The binder covered a largely nonpolar patch on a DUF4326 domain-containing protein from Puniceibacterium confluentis: one face of a helix, the loop that follows it, and a few residues from farther along the chain. The starting design, a 63-residue minibinder, met this surface with four strands and their connecting loops.

Target sequence: MTAPSHIQLSRAKGWRKPPEARVVARNTIFGNPWAVGADGTYCWPRGTRAGWKSSHRIPADRLTAEQAVGAFAIWIHGYSVPLWFRPDNLTPTGRRQWRDDMQARRAAIWQALILGELRALDLCCWCATDATCHADVLLALAADTRADLSRWMDLVVGEFD

Starting binder sequence: MRIKEVRRKGFKIVVLEMPFGFAVILFDKNGKQRDVVMYPGVPYLEEAIEKAVDEVEREYINQ

Binder residues L16, M18, A23 and M38 lay over the target helix from G70 to H77, while V14, I25 and F27 gathered around target Y79. All complexes described here were modeled, and their binding outcomes were predicted rather than measured. Each step changed the reference, meaning the best binder up to that point, and was judged against it.

## Step 1: M1E + E5D

Binder M1 only grazed target W152, and E5, on the first strand, had no regular partner. The predicted effect of M1E + E5D was strongly negative, and the variant could not be placed reliably on the target. Such sparse contacts do not explain so large a loss.

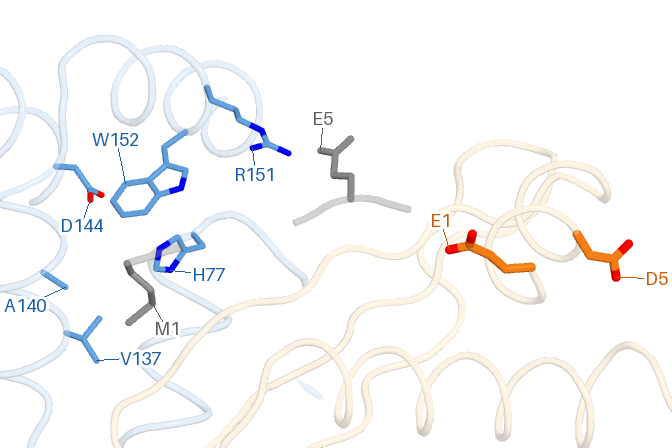
M1E + E5D overlaid on the earlier pose near target H77, A140 and W152, with old side chains in gray, new ones in orange and target residues in blue. Throughout, dashed lines are the polar contacts of just the one model drawn; only those that persist from model to model count as bonds in the text.

## Step 2: I3Q + E5D + L16E

I3 had rested against target H77 and W152, and L16 against A73, I74 and H77, while E5 stayed clear. Together the changes were predicted to diminish binding sharply, leaving no dependable pose. Burying a glutamate against the nonpolar helix face was a plausible cause, though it was not tested alone.

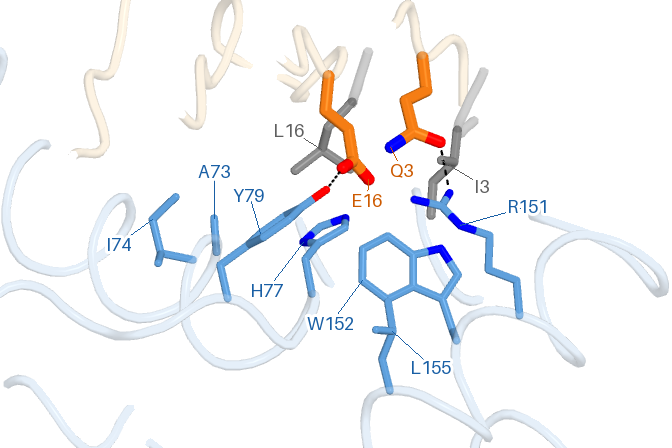
L16E and I3Q with target A73, I74, H77 and W152.

## Step 3: F20K + I25W + P40Y

Loop residue F20 had covered target E66, V69, G70 and T132. I25, on the third strand, met Y79, and P40 brushed E66. Predicted binding fell steeply, and no clear complex emerged. Tryptophan may have crowded Y79, but the other two changes could also have contributed.

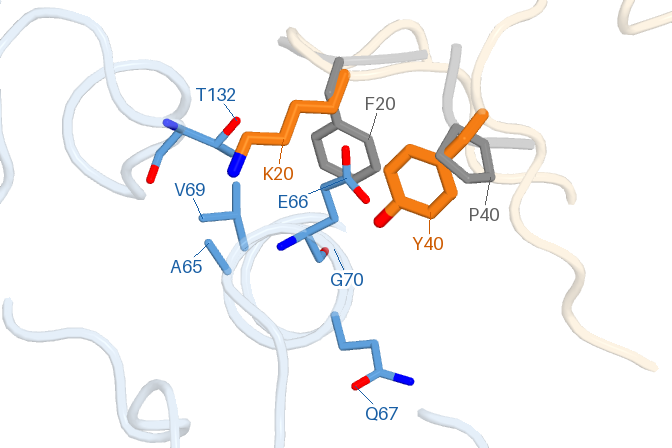
F20K and P40Y overlaid on the earlier pose, with target E66, Q67, V69 and T132.

## Step 4: F20S

This change removed the ring that lay across target E66, V69, G70 and T132. The predicted effect was neutral, and the starting design remained the reference. Serine only skimmed E66 and T132, while binder M1 picked up target A140. Despite its broad contact, the phenylalanine appeared dispensable.

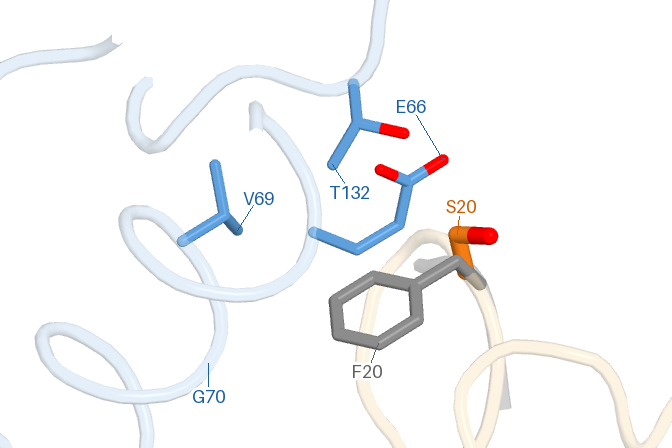
F20S with target E66, V69, G70 and T132.

## Step 5: E5R + P19L

E5 had no lasting contact, whereas loop residue P19 sat against target V69, D136 and V137. The pair was predicted to diminish binding and was dropped. The variant's placement was uncertain. Leucine may have fitted the short loop poorly, although the charge reversal at position 5 could equally have been responsible.

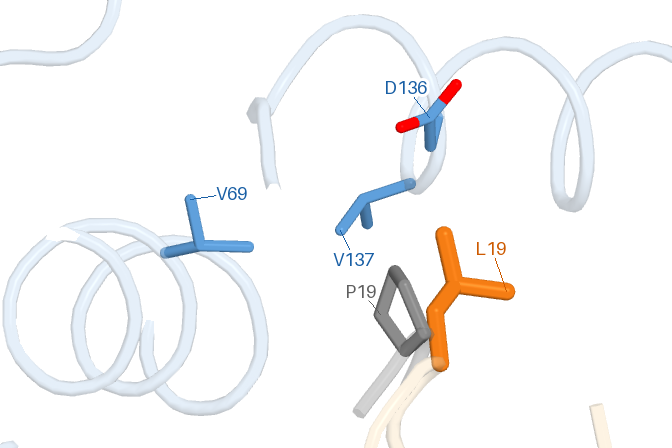
P19L with target V69, D136 and V137.

## Step 6: L16E + M18K

Both second-strand residues had faced the target helix, L16 at A73, I74 and H77, and M18 at G70 and A73. The prediction was strongly negative, with no convincing bound arrangement. Charged groups here would probably have to shed water with little compensation. Both variants containing L16E thus fared badly, though neither isolated it.

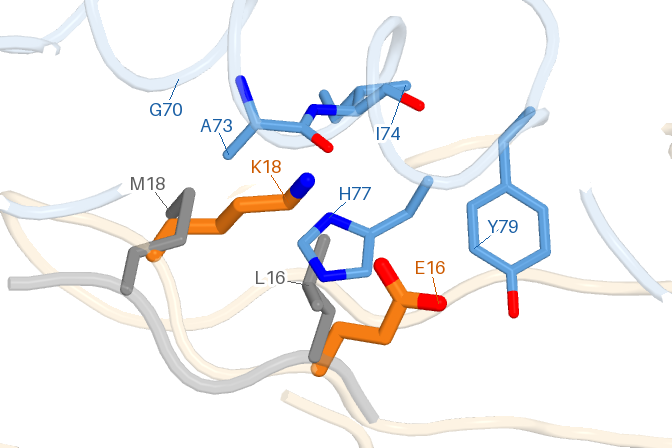
L16E + M18K overlaid on the earlier pose, with target G70, A73, I74 and H77.

## Step 7: F27I + P40F

F27, on the third strand, had leaned on target Y79, and loop residue P40 just reached E66. These changes were predicted to boost binding, and the variant became the reference.

I27 kept the Y79 contact, and F40 settled against target E66 and Q67. The binder also shifted: M1 gained target A73, L16 and M18 lost it, and P19 left V69. A phenyl ring can lie along the methylene groups of glutamate and glutamine, which may explain the gain, but its share could not be separated from that of F27I.

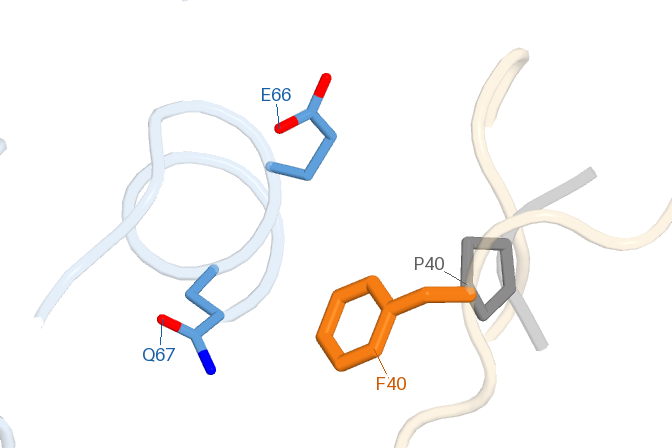
P40F with target E66 and Q67.

## Step 8: P19S

In the shifted reference, P19 no longer held a consistent contact. The predicted effect of P19S was positive, and it was carried forward. Serine also stayed off the target, and binder M1 lost its contacts with target A73 and V137, so the contacts offered no explanation. A small, more flexible residue may have eased the loop in a way the bulkier leucine of step 5 did not.

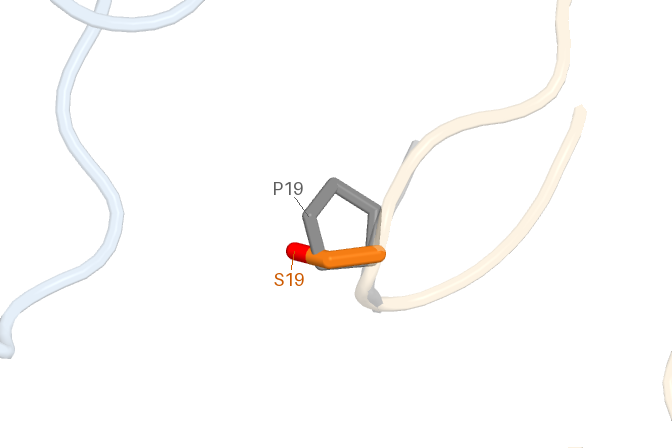
P19S, with no target residue near enough to be drawn.

## Step 9: M18F + I25F

M18 had covered target G70, and I25 had flanked Y79. Introducing both rings was predicted to diminish binding greatly, and the binder found no reliable pose. Since both replacements were hydrophobic, size or shape was the likelier problem. As in step 3, an aromatic residue at position 25 accompanied a large loss without being tested alone.

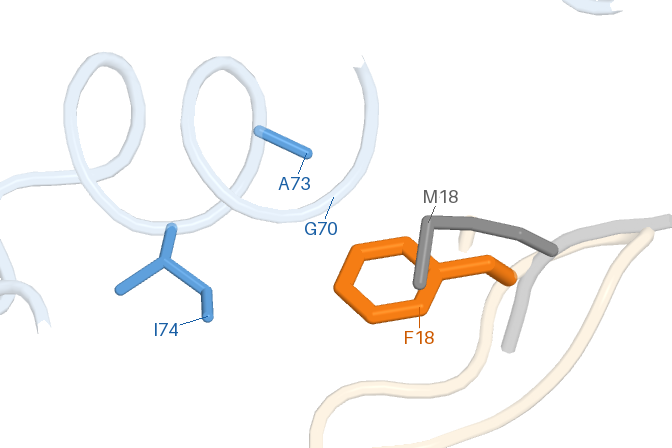
M18F with target G70, A73 and I74.

## Step 10: K4H + V36A + V53I

Only V36, on the fourth strand, had engaged the target, at I74 and P82. K4 on the first strand and V53 in the binder's helix had no steady partners. The combination had a positive predicted effect and became the new reference.

A36 retained P82 but not I74, and H4 and I53 stayed outside the interface. Binder L16 regained target A73, while I27 lost Y79. A smaller residue at position 36 may have let the sheet seat more comfortably, though the other changes could have acted through the binder's fold.

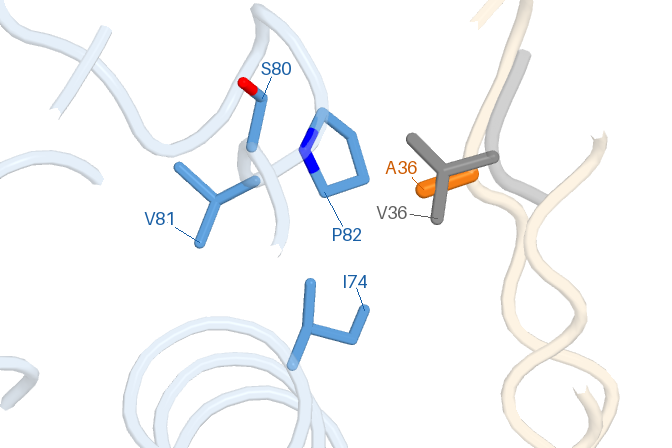
V36A with target I74, S80, V81 and P82.

## Step 11: I3V

By now I3 made only glancing contact with target H77. Shortening it left predicted binding essentially unchanged, so the reference stood. Valine grazed H77 too, and binder I27 returned to target Y79, which suggested that this contact counted for little.

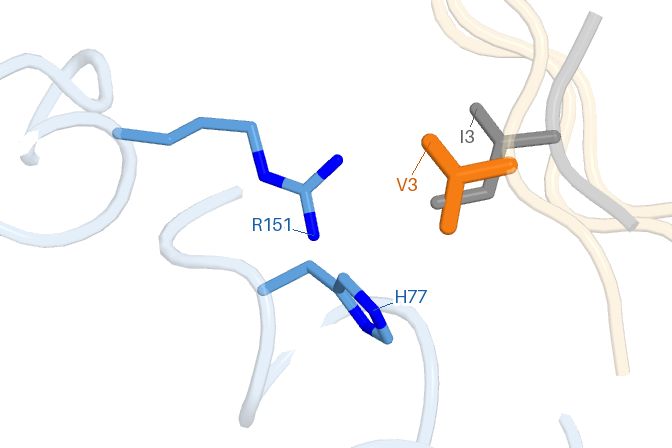
I3V with target H77 and R151.

## Step 12: D35L

D35, on the fourth strand, had no persistent target contact. The change was neutral in the prediction and was not kept. Leucine found no partner either, although binder I27 again met target Y79. Neighboring side chains alternate sides along a strand, so position 35 probably faced away from the surface that A36 touched.

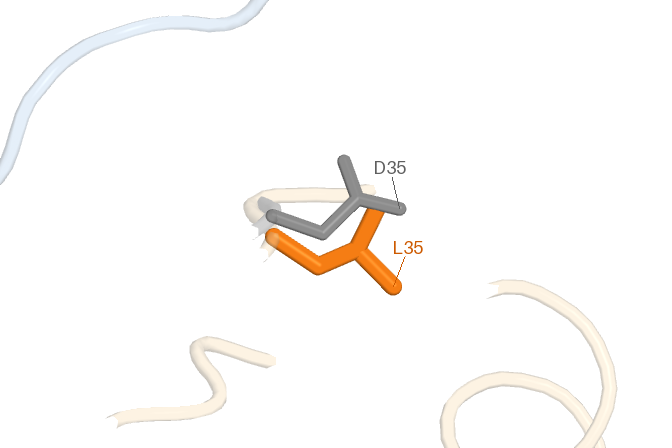
D35L, with no target residue close enough to appear.

## Step 13: K12R + V42E

Neither K12 on the second strand nor V42 in a loop had regularly touched the target. The predicted effect was negative, and the reference was retained. R12 brushed target Y79, and E42 remained apart from the interface. These contacts left the decline unexplained.

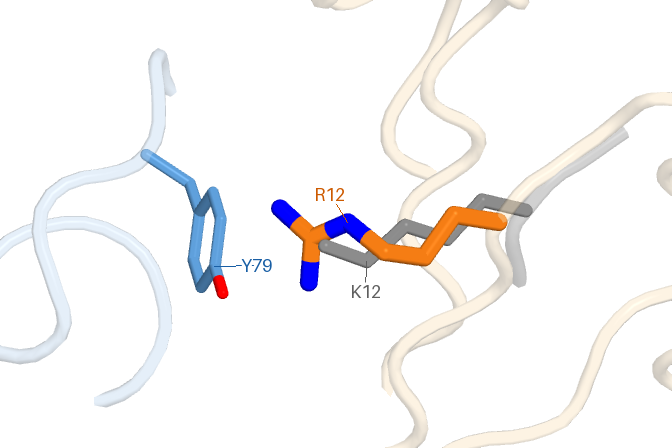
K12R with target Y79.

## Step 14: A36H + F40S

A36 had sat against target P82, and F40 against E66 and Q67. The pair was predicted to diminish binding markedly. Histidine still met P82, but serine scarcely reached E66, and binder M38 lost target A71. Losing the ring's packing, lifting the sheet with a larger residue at position 36, or both could account for the result.

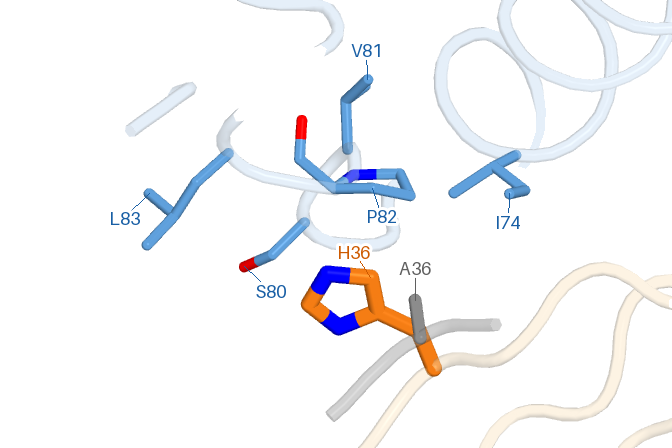
A36H with target I74, S80, P82 and L83.

## Step 15: L16H + A23W + A36F

L16 had contacted target A73, I74 and H77, A23 on the third strand had met I74, and A36 had met P82. The predicted effect was severely negative, and no trustworthy pose remained. Three rings probably overfilled the space around target I74, with histidine also bringing polarity into a nonpolar contact.

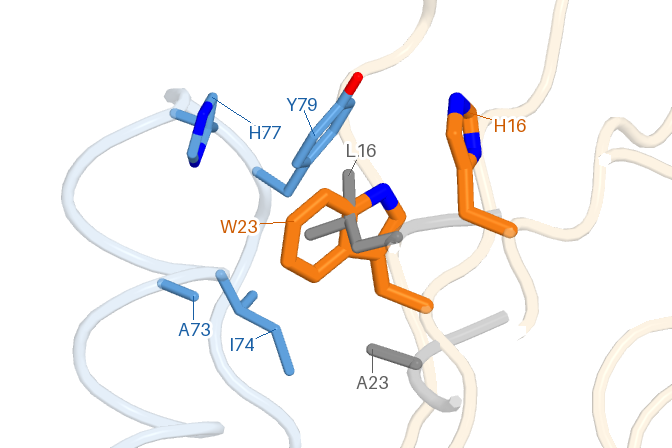
A23W and L16H with target A73, I74, H77 and Y79.

## Step 16: I3V + F11W

I3 had lightly touched target H77, and F11 on the second strand had no stable contact. Predicted binding held about level, and neither change was adopted. V3 now rested on target W152, while W11 stayed off the interface, consistent with both positions being peripheral.

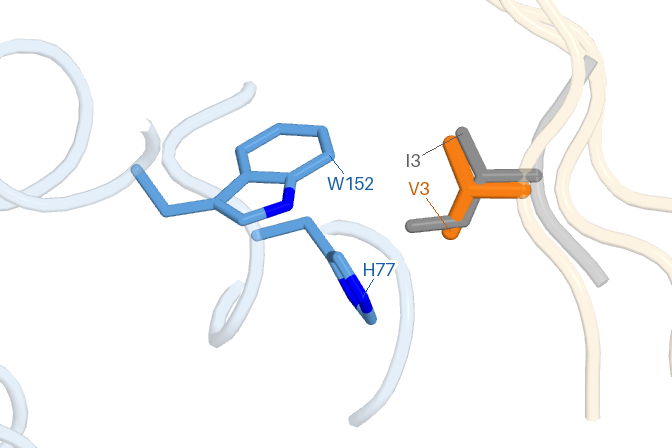
I3V with target H77 and W152.

## The resulting design and the target's preferences

The best design came from step 10 and carried K4H + P19S + F27I + V36A + P40F + V53I. It was predicted to bind far better than the starting design, and its interface was modeled with confidence.

Final binder sequence: MRIHEVRRKGFKIVVLEMSFGFAVILIDKNGKQRDAVMYFGVPYLEEAIEKAIDEVEREYINQ

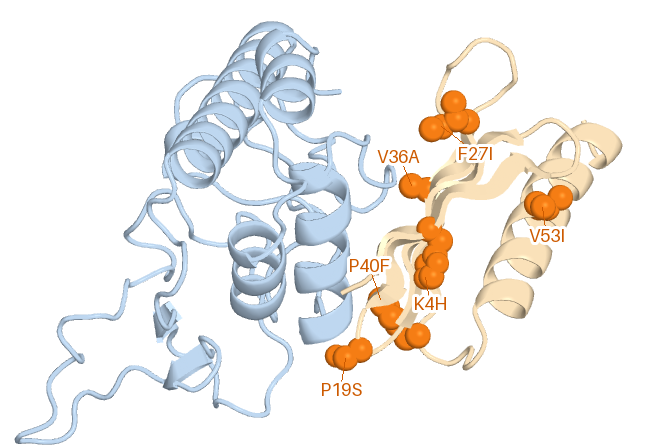
The whole final complex, with the target in pale blue, the binder in pale orange and side chains that differ from the start as orange spheres.

The predictions favored a nonpolar sheet face fitted closely to the target helix. Binder L16 covered target A73, I74 and H77, M18 covered G70, and M38 spanned G70, A71, I74 and F85. Small alanines at positions 23 and 36 met target I74 and P82, respectively. Along the target loop, aliphatic V14 and I25 flanked Y79, and Q33 formed a hydrogen bond to the backbone of S80. Binder V14, Q33 and M38 were never varied, so their roles rested on modeled contacts alone.

At the rim, the predictions favored serine at binder position 19 and, as part of a combination, phenylalanine at 40 against target E66 and Q67. The changes F20S, I3V and D35L were tolerated without predicted benefit. The combinations to avoid put charge at binder positions 16 and 18, put bulky rings at 16, 18, 23, 25 or 36, or removed F40 while enlarging A36. M1E + E5D was also strongly disfavored, for no evident reason. Each of these warnings came from changes made together, so they apply most firmly to those combinations.